Engineer: The target is a SipL SPOCS domain-containing protein from a Clostridiales bacterium: MSRYVPVEGIVTDIEPVHTGDGRNEDCCTLIFTVRTENRNVVNFIIDNNTYFIDHVSIKLGDSIVAFYDSTLFTILIYPPQYKAIVVMRLTRNCSVKVIDIGPGLVSTDGSVRLDISEKTKIITRNSQIFPCDIENHTAAIVYTKSTRSYPAIIMPNEIIILCN

The starting design is an 86-residue minibinder: SKKELLRNAAVMLRIFKYLQRKNGGKPVLVVEDPDGEKTQVKNLKEFIKFLKKILKKNGIDVPDDDDDDDDEEFLEFLKEKIKKHQ

Predicted structure:
């Protein structure tokens, strides 16, 4: 069971979180309403800790994948309210996973092993080169190729160290 | 981590208020902890009690449950705790 859970869908609404308390009514926290394949609806909360792959701006009608942390409590009804940690727009033939990188470049849940090449970009959330050991970091892994084994061996295009 | 839990609590407090405003103040909400345990909360006061319980369970000191505490005071408490865990 992965800690960071993906949800895919189409963004049908984007709203600021306005509580009616005029002093806290900034637009720095948003809700994306996402319609999934089974016509289920999920809300993703977007804040300054949410990382957007390619720093893309999401608009109504975009297809996305968003990840939440399943170790945190949530509001289920209605619709479920998930705090988004990573969002990627689904406009190309790329995949993404969010993992905690463990010893030997194996995710802490054992499901993924990273096979890093000279072509792999390893960056911070501000797209600067990450110069340190990547083990013991939470990362977004963007890739096009992986094996069907367990662990899945992923040959990533990018590793984004979230530093969250 | 305690920082992530505190951030989640602060965000979800705002989301709770947003949902109540959007839905005319009426719906009973259900919160689920990571163990899958579900708790009905009927109002903001009950939600704050839930948040305090979760924070205490995870080793975070919280103000005692006072019927006169409001959500603004609790939110400021959360924000200060988050700063300390930077």
């Amino acid at each position: 069971m992965s800690r960071y859970v993906p949800v895919e869908g189409i963004v049908t609404d984007i709203e600021p979180v306005h509580t009616g308390d005029g002093r806290n009514e900034d637009c720095c926290t948003l809700i994306f309403t996402v319609r999934t394949e089974n016509r289920n609806v999920v809300n993703f909360i977007i804040d300054n800790n949410t990382y957007f792959i390619d720093h893309v701006s999401i608009k109504l009608g975009d297809s996305i994948v968003a990840f939440y942390d399943s170790t945190l409590f949530t509001i289920l009804i209605y619709p479920p309210q998930y705090k988004a940690i990573v969002v990627m727009r689904l406009t190309r033939n790329c995949s993404v996973k969010v993992i905690d990188i463990g010893p030997g470049l194996v995710s802490t849940d054992g499901s993924v092993r990273l096979d890093i090449s000279e072509k792999t970009k390893i960056i911070t959330r501000n797209s600067q080169i990450f110069p340190c050991d990547i083990e013991n970091h939470t990362a977004a892994i963007v890739y096009t190729k992986s094996t069907r084994s367990y662990p899945a061996i992923i040959m990533p295009n990018e590793i984004i160290i979230l530093c969250n | 981590s305690k920082k992530e839990l505190l951030r989640n609590a602060a965000v979800m407090l705002r989301i709770f208020k947003y949902l109540q405003r959007k839905n005319g103040g009426k719906p009973v909400l259900v919160v689920e902890d990571p163990d899958g345990e579900k708790t009905q909360v009927k109002n903001l006061k009950e939600f704050i009690k839930f948040l305090k319980k979760i924070l205490k369970k995870n080793g975070i000191d919280v103000p005692d449950d006072d019927d006169d505490d409001d959500d603004e005071e609790f939110l400021e408490f959360l924000k200060e705790k988050i700063k300390k865990h930077q």

How does it sit?

Analyst: Its first helix lies across the target's Val17, Ile31, Ile45 and Phe73, with polar contacts around the edges. Binder Val30 and Glu32, in the first strand, form backbone hydrogen bonds with target Leu76 and Thr74. The second helix brings Phe50 and Leu51 against target Phe73. Every structure here is computed, and every verdict on binding is a prediction from scoring a modeled interface, not a measurement.

Engineer: What happens with Ala10→Lys and Arg14→Lys together?

Analyst: Predicted affinity is about the same, so the starting design remains the parent. In the first helix, Lys14 keeps arginine's contact with target Val17 and its hydrogen bond to Thr29, but loses the bond to Val17's backbone. Position 10 has no steady target contact either way.

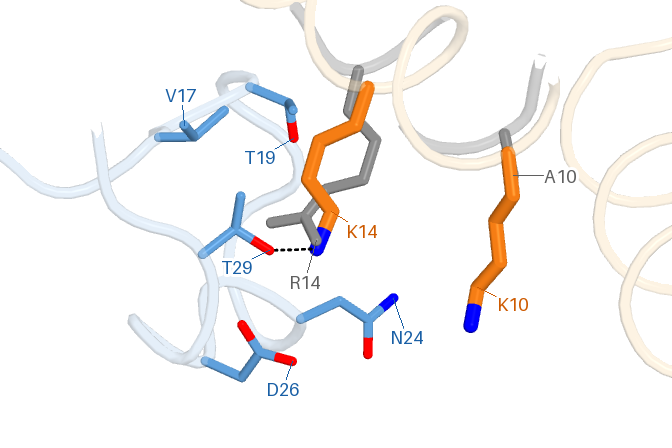
Ala10→Lys and Arg14→Lys with target Val17, Asp26 and Thr29; old side chains are gray, new ones orange and target residues blue. Only one of the repeated predictions is pictured each time, with dashes for its possible hydrogen bonds; the discussion ignores those that don't recur across predictions.

Engineer: And Arg21→Lys with Phe47→Tyr?

Analyst: That pair is inferior by the score and is dropped. Lys21 rests on target Gly20 as arginine did, while Tyr47, in the second helix, settles against target Ile75. Binder Ala9 and Met12 lose some contacts, but neither edit can be singled out as the cause.

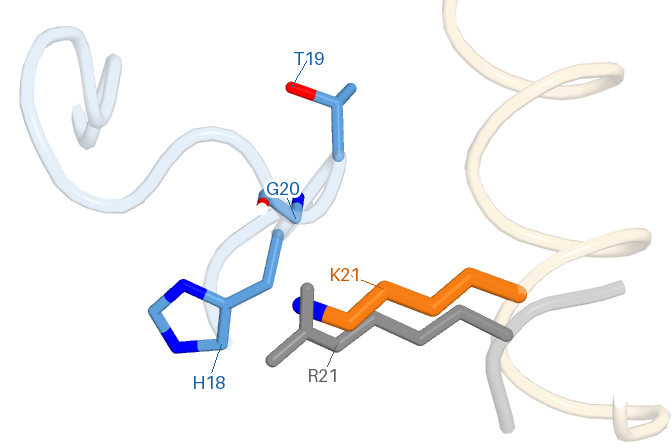
Arg21→Lys with target His18, Thr19 and Gly20.

Engineer: How does the round with Lys3→Leu and Tyr18→Arg go?

Analyst: Predicted affinity is higher, and this becomes the parent. On the first helix, Tyr18's hydrogen bond to target Glu15 gives way to a salt bridge from Arg18, which still touches target Ile31. Binder Arg14 also gains a salt bridge to target Asp26. Position 3 makes no steady target contact, so better charge pairing is a plausible explanation, though the edits are not tested separately.

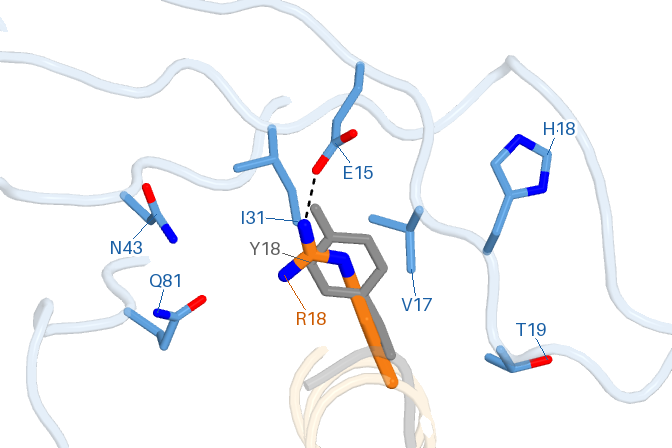
Tyr18→Arg with target Glu15, Val17 and Ile31.

Engineer: What about Lys17→Val?

Analyst: It is far inferior by the score, with no reliable placement on the target, and is discarded. The parent's Lys17 lies against target Thr19 and forms a salt bridge with Asp21. Valine is short, uncharged and less suited to a helix, any of which might matter.

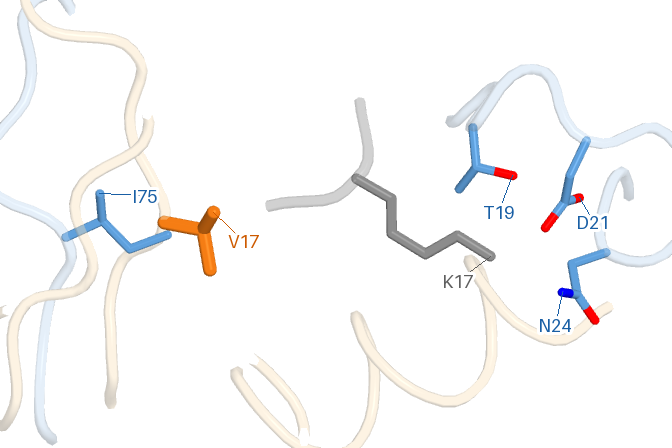
Lys17→Val overlaid on the parent's pose, with target Thr19 and Asp21.

Engineer: Suppose Arg7→Gln accompanies Arg14→Lys.

Analyst: The score shows no real difference, and the parent stands. Gln7 only grazes target Asn49, to which arginine was hydrogen-bonded. Lys14 loses target Val17 but preserves the Asp26 salt bridge and Thr29 hydrogen bond, which may be enough.

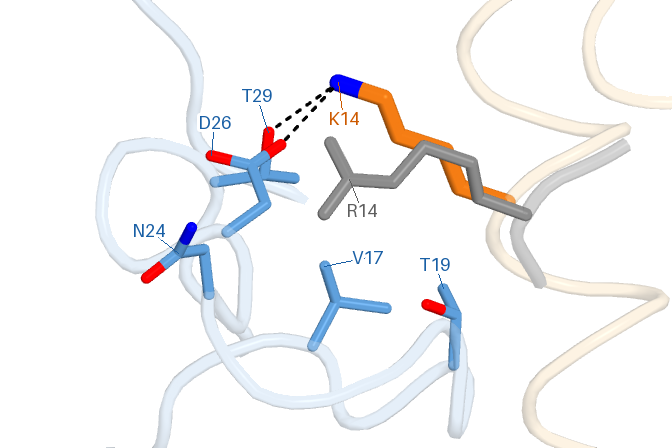
Arg14→Lys with target Thr19, Asp26 and Thr29.

Engineer: What does Arg21→Leu do?

Analyst: It leaves predicted affinity essentially unchanged and is not adopted. Arginine's hydrogen bond to the backbone of target His18 disappears, and leucine merely brushes that loop. The bond seems dispensable.

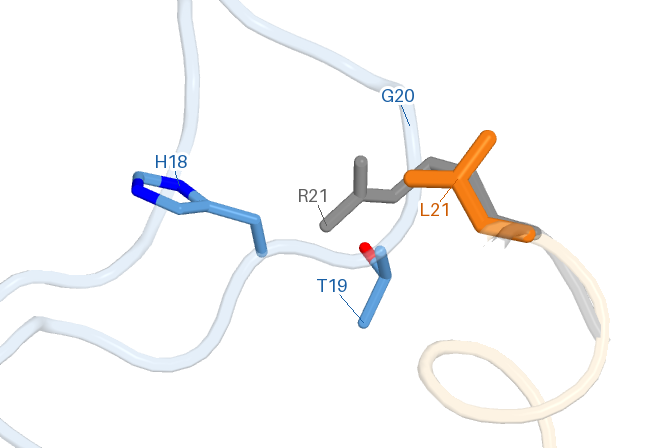
Arg21→Leu with target His18, Thr19 and Gly20.

Engineer: How about Arg7→Tyr with Glu72→Ser?

Analyst: Predicted affinity is lower, so neither is kept. Tyr7 lies against target Asn49 and Lys83 without arginine's hydrogen bond. Ser72, in the third helix, removes a negative charge near target Asp21, which would ordinarily help. Binder Arg14 also loses its contacts with target Val17, but it does so in the Gln7/Lys14 variant too, so the contacts give no clear cause.

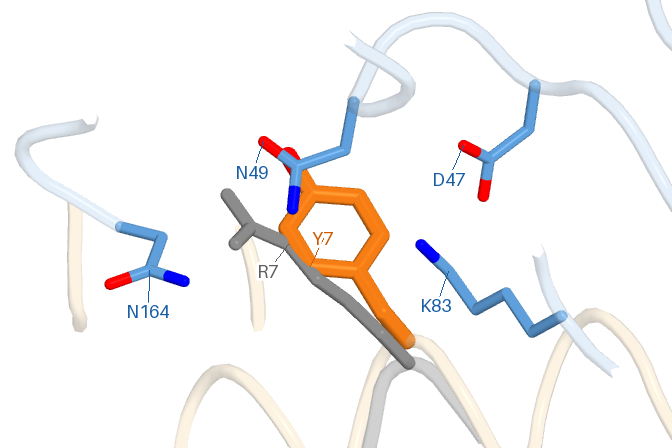
Arg7→Tyr with target Asp47, Asn49 and Lys83.

Engineer: And Leu51→Lys?

Analyst: Predicted affinity is much lower, and the parent is retained. Lysine still touches target Phe73 from the second helix, but binder Leu5 and Ala9 lose contact with that ring. A charge probably disturbs the nonpolar cluster around it.

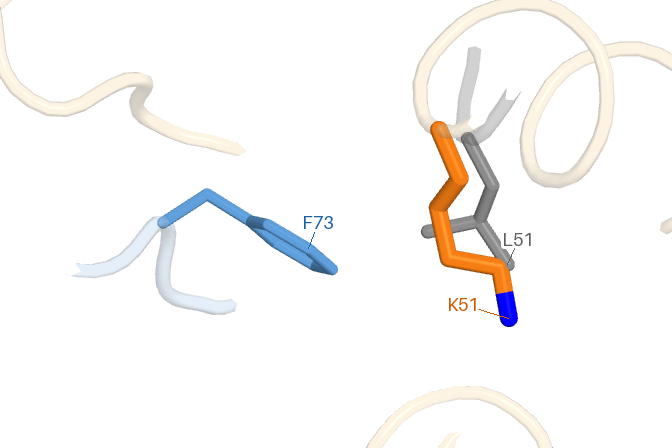
Leu51→Lys with target Phe73.

Engineer: What comes of Leu19→Arg?

Analyst: This edit is far inferior by the score and is rejected; the model cannot place the binder with confidence. The parent's Leu19, in the first helix, nestles against target Ile75 and Ile77. Those hydrocarbon side chains offer arginine no opposite charge, a likely reason for the loss.

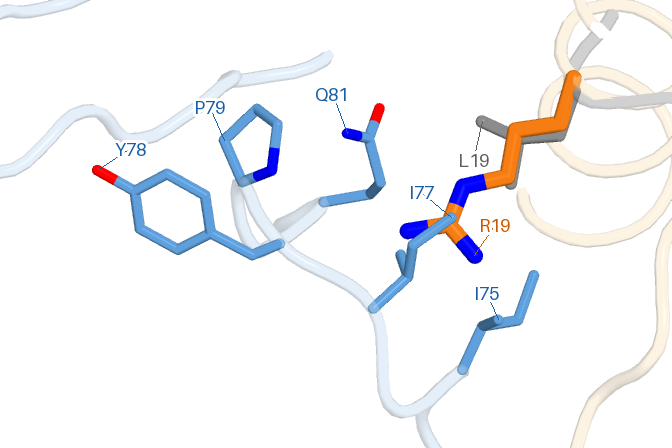
Leu19→Arg overlaid on the parent's pose, with target Ile75, Ile77 and Gln81.

Engineer: How does Arg14→Asn fare?

Analyst: It is inferior by the score, so arginine stays. Asn14 touches only target Thr19, giving up Val17, the Thr29 hydrogen bond and the Asp26 salt bridge. Binder Lys17 loses its bridge to target Asp21 as well. Since lysine is tolerated at position 14, length and positive charge appear to be what count.

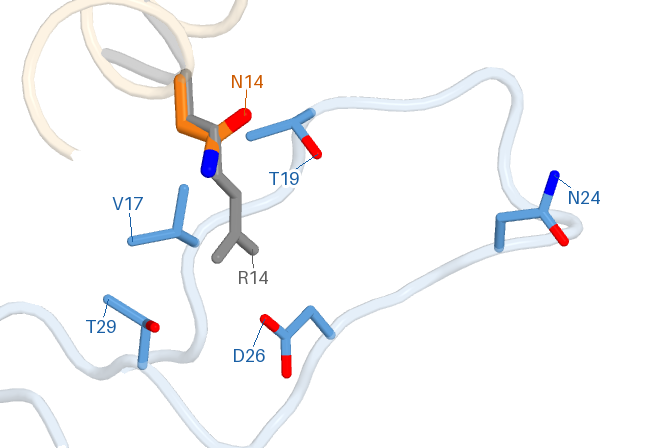
Arg14→Asn with target Thr19, Asp26 and Thr29.

Engineer: What about Phe47→Tyr alone?

Analyst: Predicted affinity holds about level, and the edit is not carried forward. Either ring rests on target Ile75, and the added hydroxyl finds no hydrogen bond to the target. The parent has changed since the pairing with Arg21→Lys, so this does not settle that earlier loss.

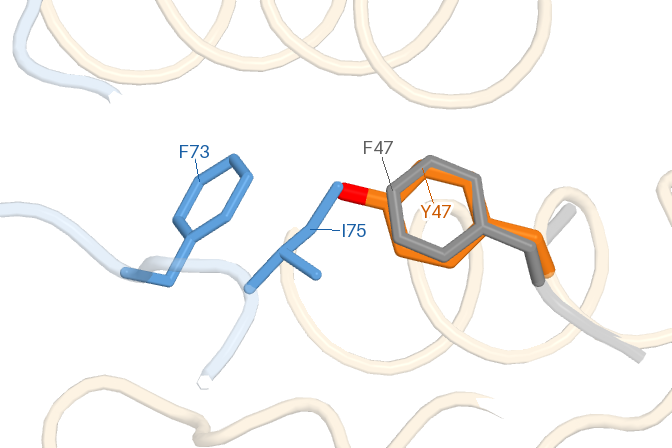
Phe47→Tyr with target Phe73 and Ile75.

Engineer: Take Glu32→Asp together with Leu51→Phe.

Analyst: Predicted affinity falls sharply, no dependable pose emerges, and both are discarded. The parent's Glu32 pairs its backbone with target Thr74 and touches Leu76, while Leu51 meets target Phe73. Aspartate is shorter and generally poorer in strands, and phenylalanine could crowd the nonpolar cluster. Either or both might be responsible.

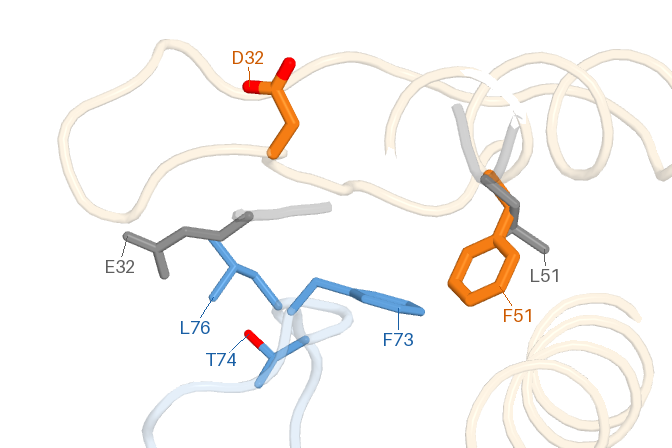
Glu32→Asp and Leu51→Phe overlaid on the parent's pose, with target Phe73, Thr74 and Leu76.

Engineer: And Arg21→Lys with Leu75→Phe?

Analyst: By the score it is roughly a tie, so the parent continues. Lys21 trades the hydrogen bond to target His18's backbone for contact with Gly20, again suggesting that bond matters little. Binder position 75, in the third helix, has no steady target contact before or after.

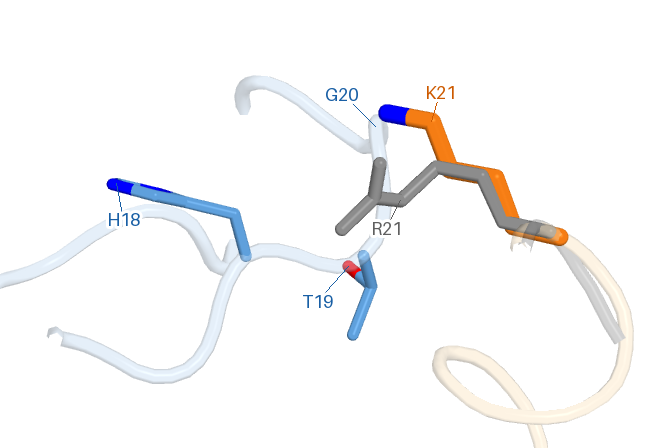
Arg21→Lys with target His18, Thr19 and Gly20.

Engineer: What is the result for Asn8→Tyr?

Analyst: It is superior by the score and becomes the parent. Tyr8, in the first helix, keeps asparagine's contacts with target Leu72 and Phe73, including the hydrogen bond to Phe73's backbone, and also reaches target Lys83. Binder Ala9 loses contact with Phe73, but the gain belongs to this single edit. The ring probably covers more surface while preserving the polar link.

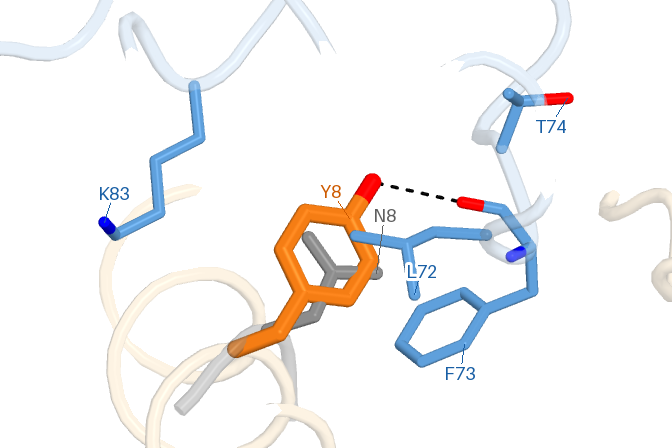
Asn8→Tyr with target Leu72, Phe73 and Lys83.

Engineer: How does Arg7→Gln do by itself?

Analyst: There is no appreciable shift in predicted affinity, and arginine is kept. Gln7 hydrogen-bonds to target Asn49, which this parent's arginine simply leans against. A positive charge seems unnecessary here.

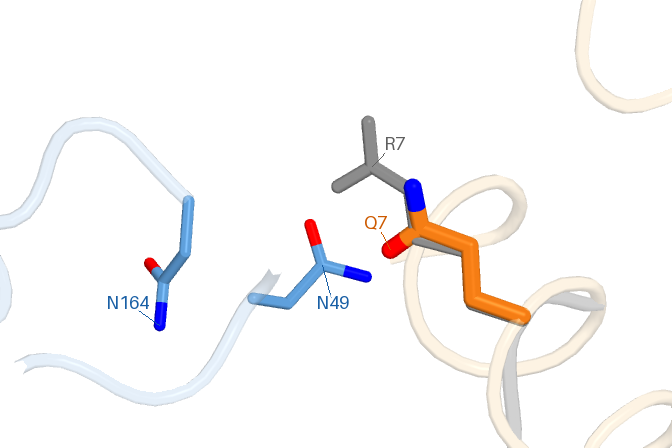
Arg7→Gln with target Asn49 and Asn164.

Engineer: And Arg14→Lys by itself?

Analyst: The variant is comparable by the score and does not replace the parent. Lys14 retains only the salt bridge to target Asp26, losing Val17 and Thr29. Set beside the asparagine result, this suggests that in these later designs the charge matters more than the hydrogen bonds.

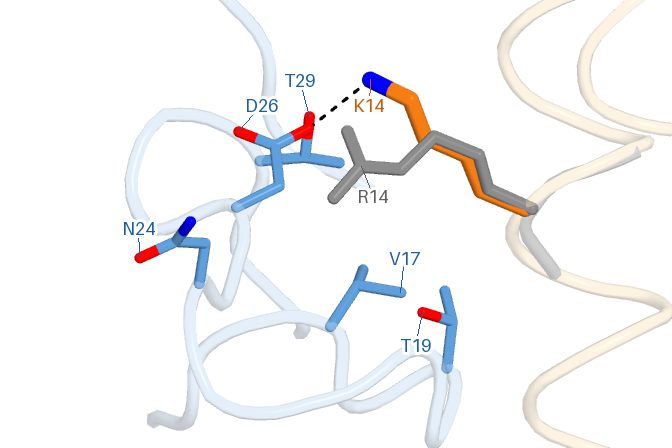
Arg14→Lys with target Val17, Asp26 and Thr29.

Engineer: What about Lys49→Arg?

Analyst: Predicted affinity hardly moves, and the edit is left out. This second-helix position keeps its charge and has no steady target contact with either residue.

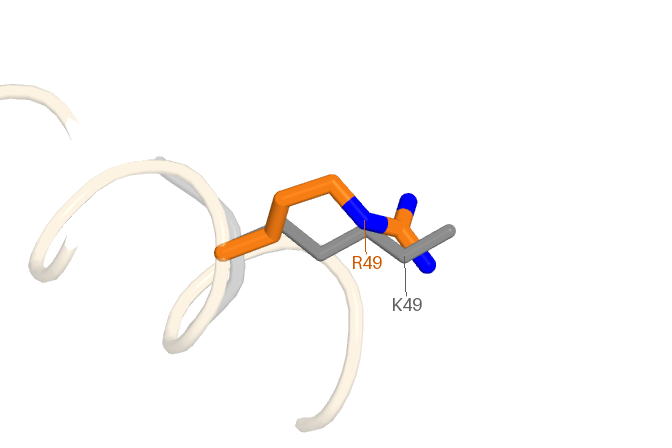
Lys49→Arg, with no target residue near enough to draw.

Engineer: Which design comes out best overall?

Analyst: The one carrying Lys3→Leu, Asn8→Tyr and Tyr18→Arg. Its predicted affinity is higher than the starting design's, and its interface is modeled with confidence.

Its sequence is: SKLELLRYAAVMLRIFKRLQRKNGGKPVLVVEDPDGEKTQVKNLKEFIKFLKKILKKNGIDVPDDDDDDDDEEFLEFLKEKIKKHQ

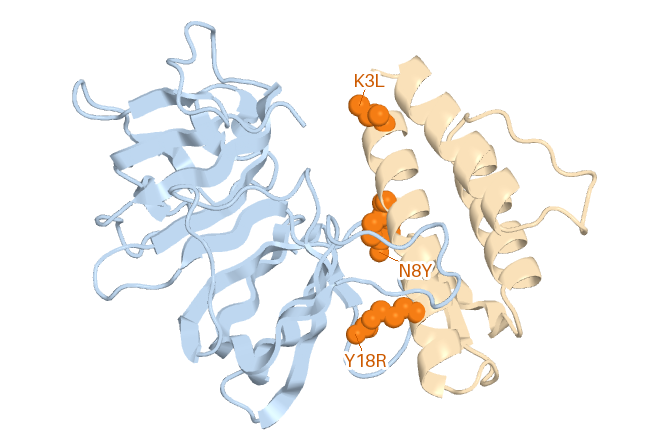
The final complex, with the target pale blue, the binder pale orange and side chains that differ from the start as orange spheres.

Engineer: So what does this target want from a binder?

Analyst: The predictions favor nonpolar side chains around the target's Phe73, Ile75 and Ile77, particularly leucine at binder positions 19 and 51. Tyrosine at binder position 8 extends that coverage to target Lys83 while keeping a hydrogen bond. Binder Val11 and Ile15 against target Ile45, and the strand pairing through binder Val30 and Glu32, persist from start to finish, though none is tested alone.

Along the target's acidic edge, the predictions favor long, positive side chains: arginine or lysine at binder position 14 for Asp26, lysine at 17 for Asp21, and probably arginine at 18 for Glu15. Binder position 7 accepts glutamine, 21 accepts leucine and 47 accepts tyrosine, without predicted gain. They argue against a positive charge at 19 or 51, short neutral replacements at 14 or 17, and combining Asp32 with Phe51.